The target is the bacteriocin immunity protein from Periweissella cryptocerci, and the binder is a minibinder of 69 residues.

Target sequence: MVITHSSGCYVSDRRSRQPVSIERWLISMHNEKRIALGKNSEELVDVLYNSIDMTNNTKLTELKAVLLKVFKHLQAGEAPEGLLNKLVNYINFNAYTEGYYFTDEQQQIIRELTDIGNRAGVNSRYRSNYGDVSQF

Starting binder, the first working design: QKKFFLSSSLIEMMKQLDHIAQKIQKKETKNDDDDDEDELMYQFNQLAQEFFFLWQKEVKIMKKKKKQQ

Predicted starting complex, target first:
């Protein structure tokens, strides 16, 4: 019983309980993934916001305002999935009905936002609030 | 030349998108719990994104022709 040389298992922080150290590792991995998702979501929204040229279209003013509100909610730590689901519903419906179009780069960003927002469909009721800017 | 603005595929997609949009707007009458509205919105999003993709390709074709002239 050379338990002392098993220090690799017992030297880790929180090793007072072996099952707890594995559990703590799993919780830490989950938190890192949530933080990364939040930061990725912020960056996608920021890049989309900055890509929009309003010089000839006042309807894009509303879109930029919505993007800014969503960005601030993400910065404040709001869960991205439900928020981005509502954002994508708004974008697609308003872009089509108002007749504004996206560059290839903007479309790629919107697809990435859609992928994140689709994760909300399993656990969220926010998918039905298309077109209503007050929801942001 | 006129065909370059609206291909028959784009026209068909616009008809489908208009139809789905009308259904969505009719269901917007306070039935927030309606799973059918969520499905309609999902269908609209998929078709709209395909429409935006094809539309952008048509715009690029038009820009190429303008530069070549």
């Amino acid at each position: 019983m050379v338990i002392t040389h098993s220090s690799g298992c017992y030297v880790s922080d929180r090793r007072s309980r072996q099952p707890v150290s594995i559990e703590r590792w799993l919780i830490s991995m989950h938190n890192e993934k949530r933080i990364a998702l939040g930061k990725n979501s912020e960056e996608l929204v920021d890049v989309l916001y900055n890509s929009i040229d309003m010089t000839n279209n006042t309807k894009l003013t509303e879109l930029k305002a919505v993007l800014l509100k969503v960005f601030k909610h993400l910065q404040a730590g709001e869960a991205p999935e439900g928020l981005l689901n509502k954002l994508v519903n708004y974008i697609n419906f308003n872009a089509y009905t108002e007749g504004y179009y996206f560059t290839d780069e903007q479309q790629q960003i919107i697809r990435e936002l859609t992928d994140i927002g689709n994760r909300a469909g399993v656990n969220s009721r926010y998918r039905s609030n298309y077109g209503d800017v007050s929801q942001f | 030349q006129k065909k370059f603005f609206l291909s028959s595929s784009l026209i068909e997609m616009m008809k489908q998108l208009d139809h789905i949009a009308q259904k969505i707007q009719k269901k917007e009458t306070k039935n927030d719990d309606d799973d059918d509205e969520d499905e309609l919105m999902y269908q609209f999003n998929q078709l709209a994104q395909e429409f935006f993709f094809l539309w952008q390709k048509e715009v690029k074709i038009m820009k190429k022709k303008k530069k070549q002239q």

Everything said here about structure and binding is inferred by computation, not observed in an experiment.

What happens when the binder's second helix takes two substitutions, Y42W and A48E?

Prediction: the candidate ranks far lower, and the working design stays as it is. Before the change, Y42 makes only slight contact with the target's N118, and A48 only slight contact with the target's N92. Afterwards the model finds no arrangement it can trust. One possible reason is that E48 puts a larger, charged side chain where a small alanine fitted, but Y42W changes at the same time and may share the blame.

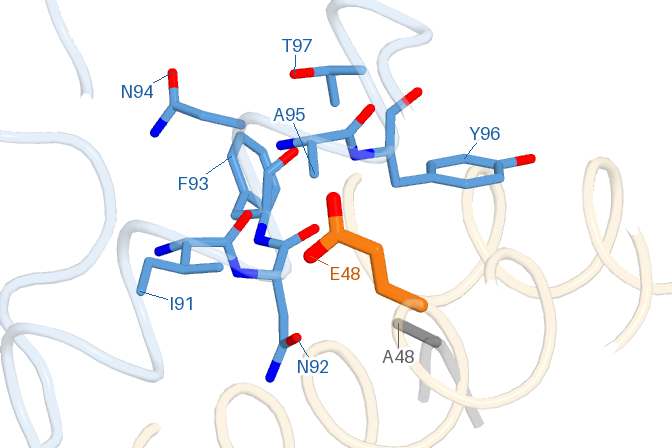
Close-up of A48E, with the old side chain gray, the new one orange and target residues including N92, F93 and Y96 blue. Dashes in these pictures mark polar contacts in a single prediction; only those that persist from model to model count as bonds in the text.

Suppose A48E is paired instead with E50R, also on helix 2. Does the candidate move up or down?

Prediction: it ranks far lower, so neither substitution is kept. In the working design, binder E50 lies lightly against the target's R111. R50 would bring a positive charge towards another positive charge, which may be part of the problem. No reliable placement emerges, and the two effects cannot be separated.

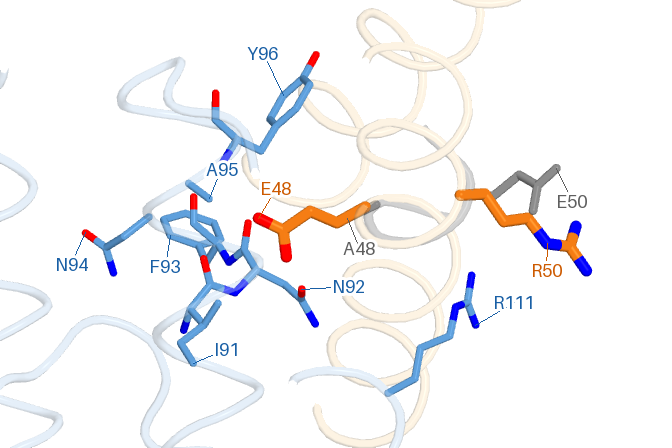
Close-up of A48E and E50R, laid onto the earlier design's pose, with target residues including N92 and R111.

Now E39R and F51Q are made together on helix 2. What becomes of the modelled interaction?

Prediction: it gets stronger. The candidate ranks higher and becomes the working design, carrying both substitutions forward. R39, like E39 before it, has no steady contact with the target. Q51 keeps F51's contacts with the target's Y96 and Y101 and adds a hydrogen bond to Y101. That bond is a plausible source of the gain, since glutamine is polar and phenylalanine is not. Binder M14 also gains contact with Y96, and binder E37 with Y130.

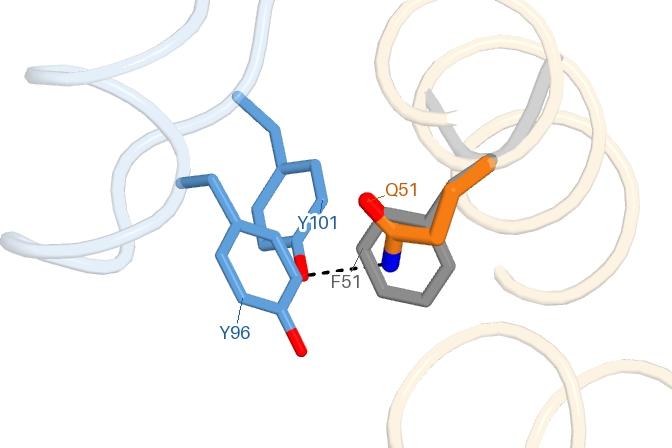
Close-up of F51Q beside the target's Y96 and Y101.

Four substitutions come next: E28P on helix 1, and D35Y, F52I and Q56W on helix 2. How does this candidate fare?

Prediction: it ranks far lower and is set aside. Beforehand, F52 lies against the target's N92, A95, Y96, Y101 and F102, while its backbone hydrogen-bonds to Q107. E28 and Q56 touch the target only lightly, and D35 has no steady contact. No dependable pose is found for the new version. Proline fits poorly inside a helix, so E28P may contribute, but four simultaneous changes leave the cause open.

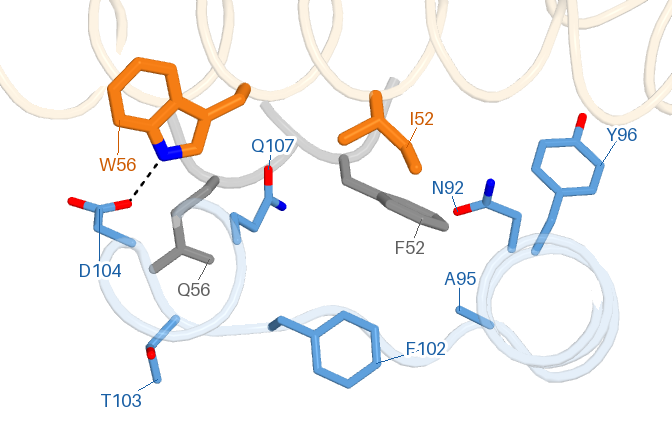
Close-up of F52I and Q56W, with target residues including Y96, F102, D104 and Q107.

Consider K15Q and Q25R on helix 1 with Q43E and Q49L on helix 2. Is the result a gain or a loss?

Prediction: a loss, though not an extreme one; the candidate ranks lower and the working design is unchanged. Positions 15 and 43 have no steady target contact before or after, and R25 still rests on the target's F93, as Q25 did. Q49 gives up its hydrogen bond to the target's T114, and L49 instead touches I110, R111 and T114. Leucine's side chain cannot form that bond, which may explain some of the drop. Binder E37 also loses Y130, while binder F52 gains contact with Q107.

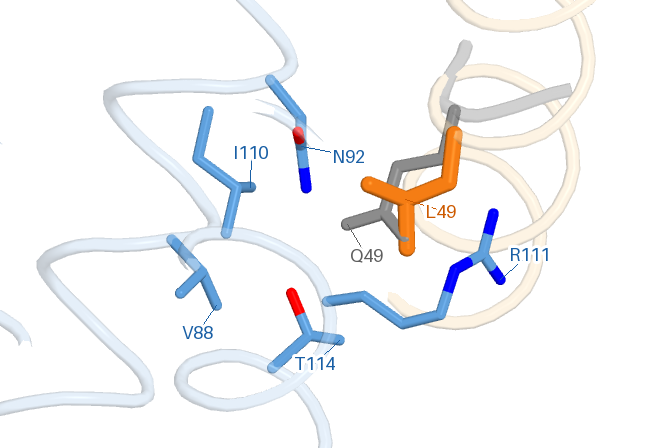
Close-up of Q49L, with target residues including I110, R111 and T114.

What if two neighbors on helix 2 change together, F44V and N45D?

Prediction: the candidate ranks far lower, and both original residues remain. F44 sits against the target's N92, F93 and Y96, and N45 hydrogen-bonds to N89 and N92. The model no longer places the binder with confidence. Valine is smaller than phenylalanine and has no aromatic ring, so it probably covers F93 and Y96 less well. N45D could matter just as much.

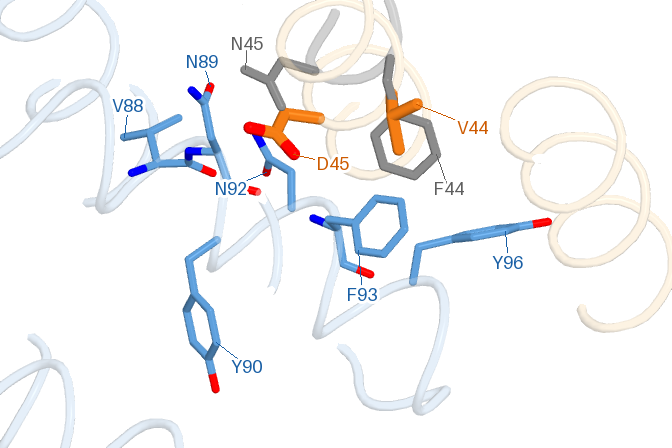
Close-up of F44V and N45D, laid onto the earlier design's pose, with target residues including N89, N92, F93 and Y96.

F52W and F53D alter another adjacent pair on helix 2. Where does this candidate land?

Prediction: far below the working design, which is retained. F52 has broad contact with the target's N92, A95, Y96, Y101 and F102, plus a backbone hydrogen bond to Q107; F53 only brushes Q107. With both replaced, the modelled pose is no longer trustworthy. D53 puts a negative charge in place of a greasy ring, a likely handicap, although F52W is not cleared.

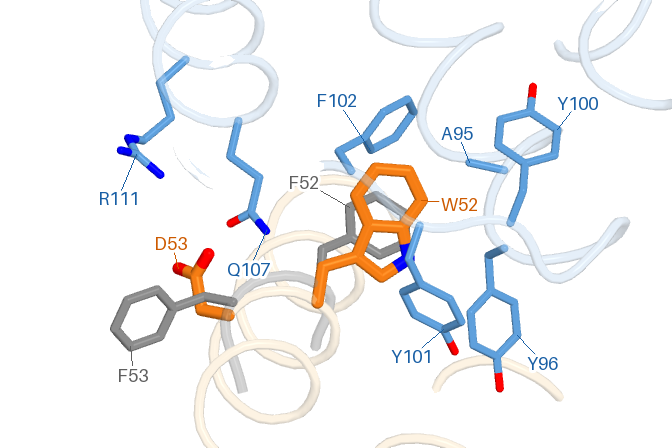
Close-up of F52W and F53D, laid onto the earlier design's pose, with target residues including Y96, Y101, F102 and Q107.

M14V on helix 1 is combined with F53Y on helix 2. Does the modelled interaction survive?

Prediction: it gets much weaker; the candidate ranks far lower and is dropped. M14 lies against the target's Y96 and hydrogen-bonds to it through its backbone, while F53 has only slight contact with Q107. No convincing pose remains. Both substitutions look modest, and the contacts do not show which one does the damage.

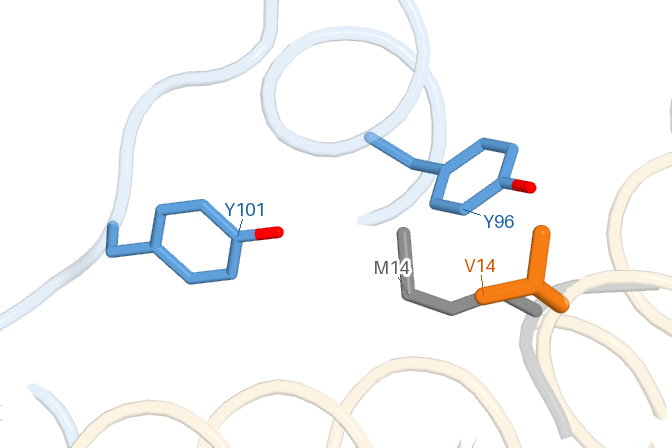
Close-up of M14V, with the target's Y96 and Y101.

Q25R returns, on helix 1, this time with W55H on helix 2. What is the outcome?

Prediction: the candidate ranks higher, and R25 and H55 both enter the working design. R25 keeps Q25's contact with the target's F93, and H55 keeps W55's contact with Y101. Binder E37 now also touches the target's S128. These contacts change so little that they do not really account for the improvement, nor do they divide the credit.

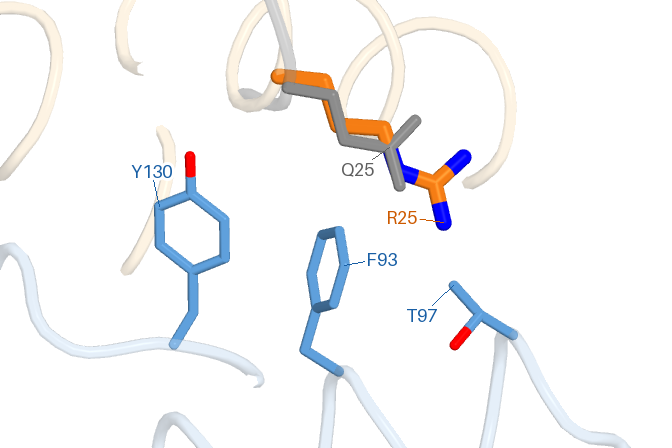
Close-up of Q25R, with the target's F93, T97 and Y130.

Next, M14W and I24A on helix 1 join N45T and H55F on helix 2. What does the model make of them?

Prediction: the candidate ranks far lower, so the working design stands. The binder takes up a different pose. W14 touches the target's N92, F93 and Y96, and F55 leaves Y101 for A95 and Y96. T45 hydrogen-bonds to Y130 rather than to N89 and N92. I24 had rested on F93 and Y130, with a backbone hydrogen bond to Y130; A24 only grazes R127. Alanine's small side chain may leave too little greasy surface there, but no single change can be blamed.

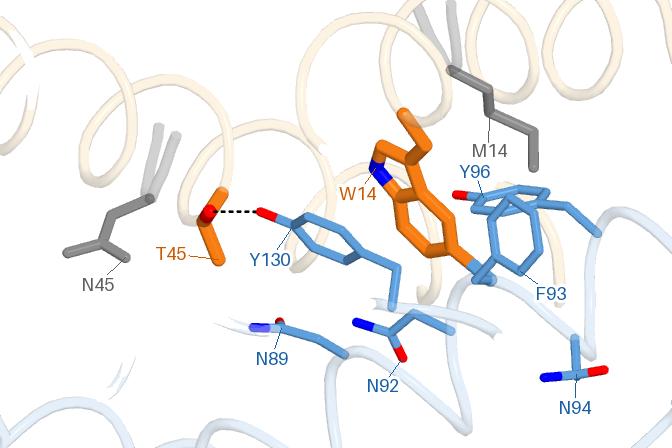
Close-up of M14W and N45T, with the old binder laid onto the new pose and target residues including N89, N92, Y96 and Y130.

E37L and D38N are adjacent substitutions near the start of helix 2. How much do they matter?

Prediction: hardly at all. The candidate ranks about level, and the working design is not updated. E37 touches the target's S128, whereas L37 rests on Y130. D38 lightly meets S124, R127 and S128; N38 lightly meets Y126 and Y130. One contact seems to replace another, which fits the flat result.

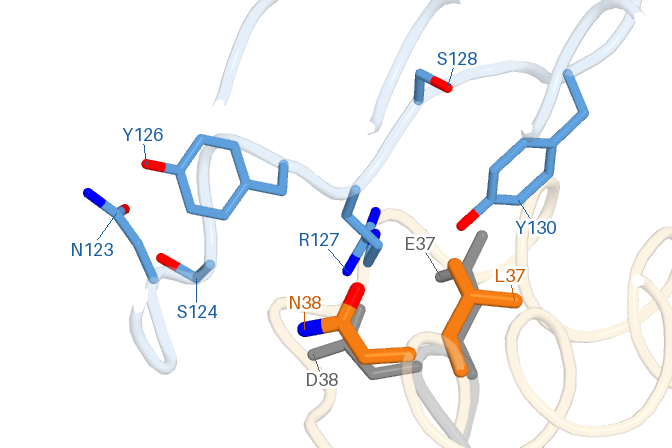
Close-up of E37L and D38N, with target residues including S124, R127, S128 and Y130.

Try R25L on helix 1 together with E37Q, F52L and F53R on helix 2. Which way does the ranking go?

Prediction: sharply down, and nothing is carried forward. L25 keeps the target's F93, and Q37 trades S128 for Y130. L52 retains only Y101 from F52's wide set of contacts and loses the backbone hydrogen bond to Q107. R53 still touches Q107 slightly. Binder Q51, itself unchanged, loses both Y96 and Y101. Leucine is smaller than phenylalanine and lacks its ring, a plausible reason for the shrunken contact at 52, but the other changes may add to the fall.

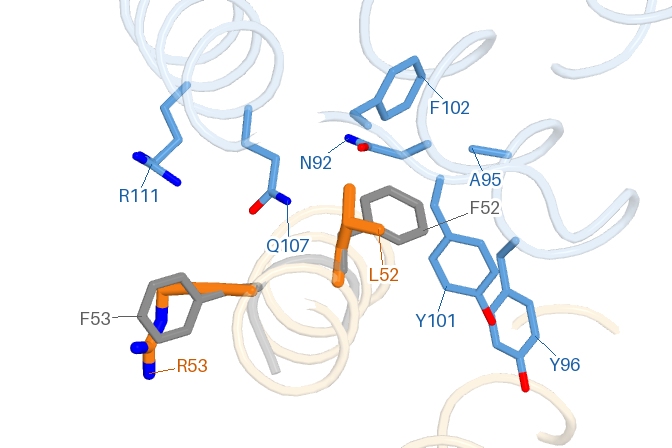
Close-up of F52L and F53R, with target residues including Y96, Y101, F102 and Q107.

D38N comes back, now beside Q49L, both on helix 2. What follows?

Prediction: the candidate ranks far lower, and D38 and Q49 stay. N38 has only light contacts, as D38 did. L49 touches the target's I110, R111 and T114 and gains a backbone hydrogen bond to R111, but Q49's hydrogen bond to T114 is gone. Binder Y42 even gains N118, and binder F52 gains Q107. Added contacts therefore do not guarantee a better ranking. The missing polar link to T114 is a reasonable suspect, since D38N alongside E37L made little difference, but this pair does not prove it.

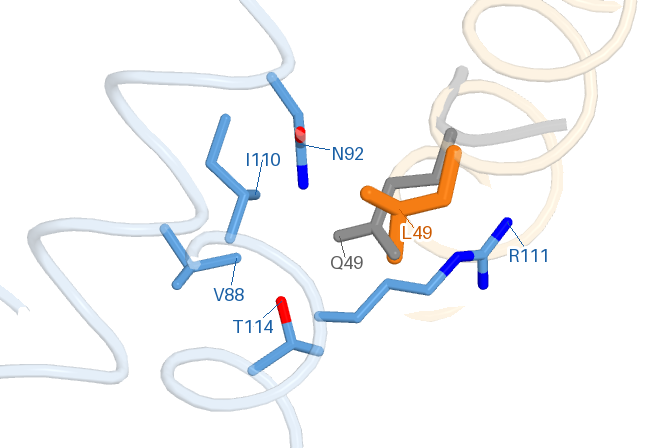
Close-up of Q49L, with target residues including I110, R111 and T114.

D18G on helix 1 is made with D33S in the loop. Is the modelled interaction stronger or weaker?

Prediction: weaker; the candidate ranks lower and the working design holds. D18 both hydrogen-bonds to the target's Y96 and rests against it. G18 has no side chain to do this, and only its backbone bonds to Y96. Binder M14 loses its own backbone bond to Y96, E37 loses S128 and Q51 loses Y96, while A48 gains N92. Position 33 has no steady contact either way. Losing D18's side chain is the likelier cause, though D33S is not ruled out.

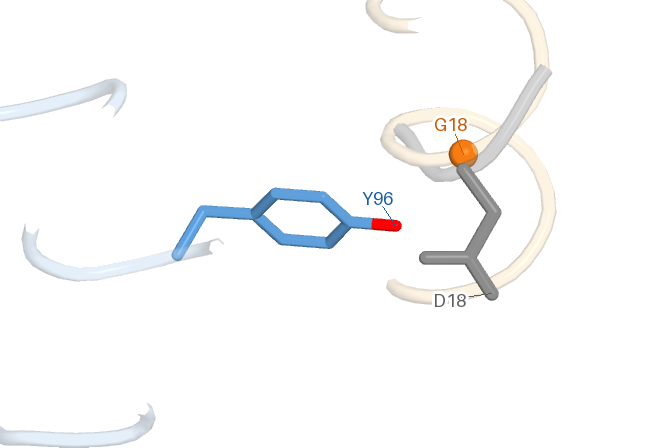
Close-up of D18G beside the target's Y96.

What do E28K on helix 1 and D38S, A48I and K60E on helix 2 do together?

Prediction: the candidate ranks far lower, and all four are discarded. In the working design, E28 touches the target's Y130 and hydrogen-bonds to it, and K60 forms a salt bridge with D104. D38 and A48 make only slight contacts. The new version has no pose worth relying on. E60 would set a negative charge near the negative D104, probably an unfavorable swap, but the others may weigh as much.

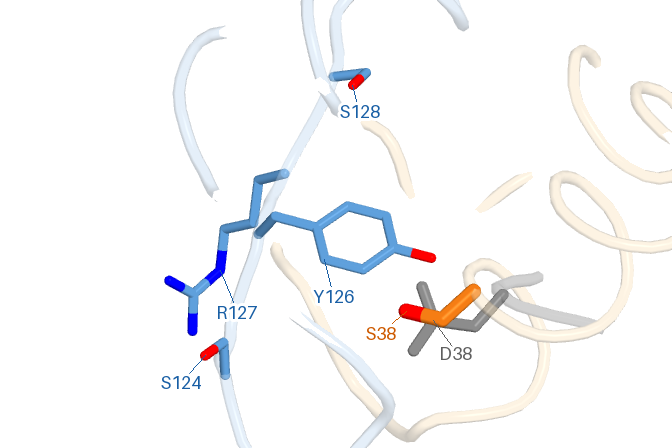
Close-up of D38S, with the target's S124, Y126, R127 and S128.

N45A and E50N both fall on helix 2. What is the expected effect?

Prediction: a large drop in rank, leaving the working design as before. N45 touches the target's N92 and hydrogen-bonds to N89 and N92; E50 lies lightly on R111. The model loses its grip on the pose. Alanine cannot form side-chain hydrogen bonds, so N45A is a reasonable suspect, but E50N changes too.

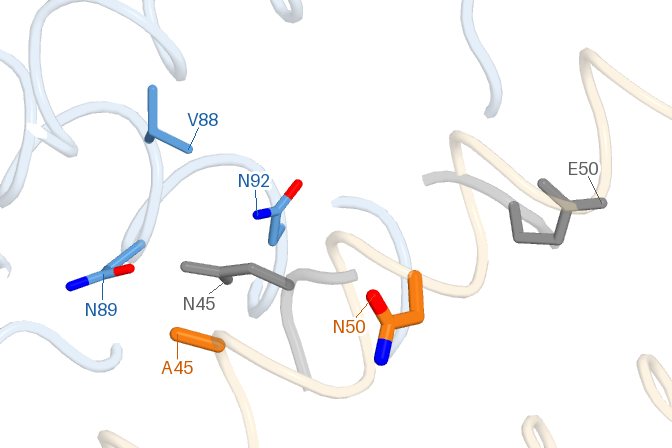
Close-up of N45A and E50N, with the target's V88, N89 and N92.

Now I24K on helix 1 is paired with H55R on helix 2. How does the candidate compare?

Prediction: it ranks far lower, and I24 and H55 are kept. I24 rests on the target's F93 and Y130 and bonds to Y130 through its backbone, while H55 touches Y101. No credible pose is left. Lysine puts a charge where a greasy side chain had been, a plausible cost, though H55R may add its own.

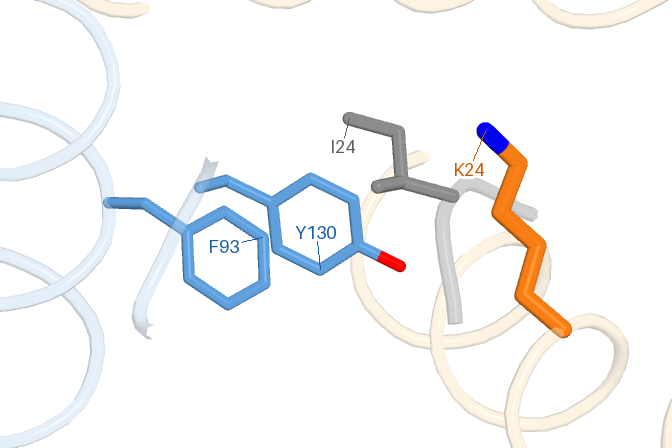
Close-up of I24K, laid onto the earlier design's pose, with the target's F93 and Y130.

Four helix 2 substitutions arrive together: D35E, E37I, M41Y and Q56N. What is their combined effect?

Prediction: the candidate ranks higher, and all four pass into the working design. Y41 keeps M41's contact with the target's N89, adds S128, and hydrogen-bonds to the backbone of Y130. N56 replaces Q56's light touches with hydrogen bonds to the backbone of F102 and to D104. E35 and I37 have no steady contact, and E37's contact with S128 is lost. Binder Y42 gains N118, while I24 loses Y130 and Q51 loses Y96. The new polar links at 41 and 56 may outweigh those losses, but no candidate tests them separately.

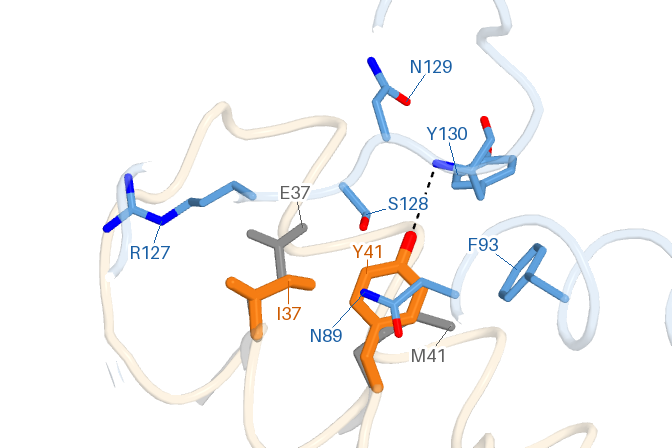
Close-up of M41Y and E37I, with target residues including N89, S128 and Y130.

N31G in the loop is tried with D38N on helix 2. Does the ranking shift?

Prediction: it stays about level, so the working design is unchanged. Position 31 has no steady target contact before or after. D38 has none in the current design, and N38 only skims the target's S124 and Y126. With so little contact at stake, a flat result is unsurprising.

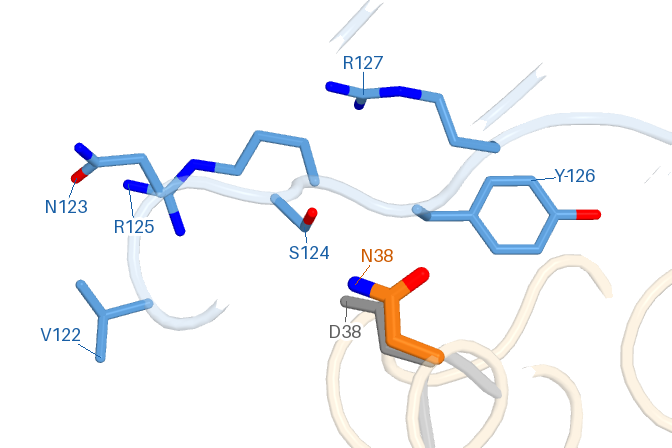
Close-up of D38N, with target residues including S124, Y126 and R127.

The best design is therefore the one that gained D35E, E37I, M41Y and Q56N, on top of E39R, F51Q, Q25R and W55H. It is predicted to rank far higher than the starting binder.

Final design: QKKFFLSSSLIEMMKQLDHIAQKIRKKETKNDDDEDIDRLYYQFNQLAQEQFFLHNKEVKIMKKKKKQQ

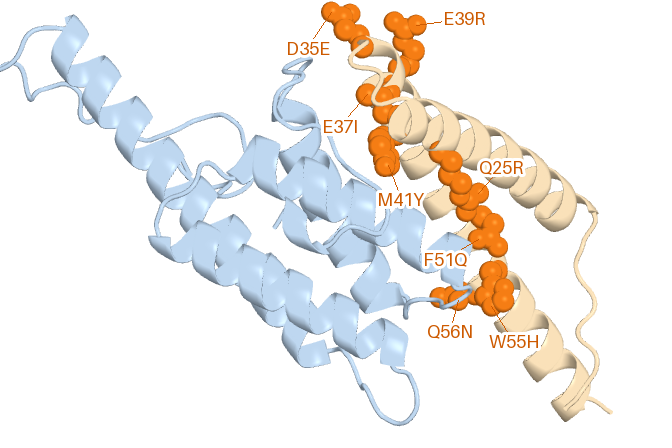
The whole final complex, with the target pale blue, the binder pale orange and the side chains that differ from the start shown as orange spheres.

What does this target want from a binder? The predictions favor greasy and aromatic side chains against its F93, Y96 and Y101, with F44 and F52 central; every candidate that changes either one falls far. I24 also looks best left greasy. Between these, polar partners are favored: N45 for N89 and N92, Q49 for T114, D18 for Y96, and K60 for D104. Q51, Y41 and N56 add further hydrogen bonds in the final model, to Y101, the backbone of Y130, and both F102's backbone and D104.

The predictions also favor keeping A48 small, F53 greasy and E50 negative, since every candidate altering these ranks far lower. Positions 37 and 38 seem more forgiving. What to avoid is trimming the aromatic contacts, removing the polar partners, or placing a negative charge near D104. Nearly all of this comes from substitutions made in groups, so each position's own share remains uncertain.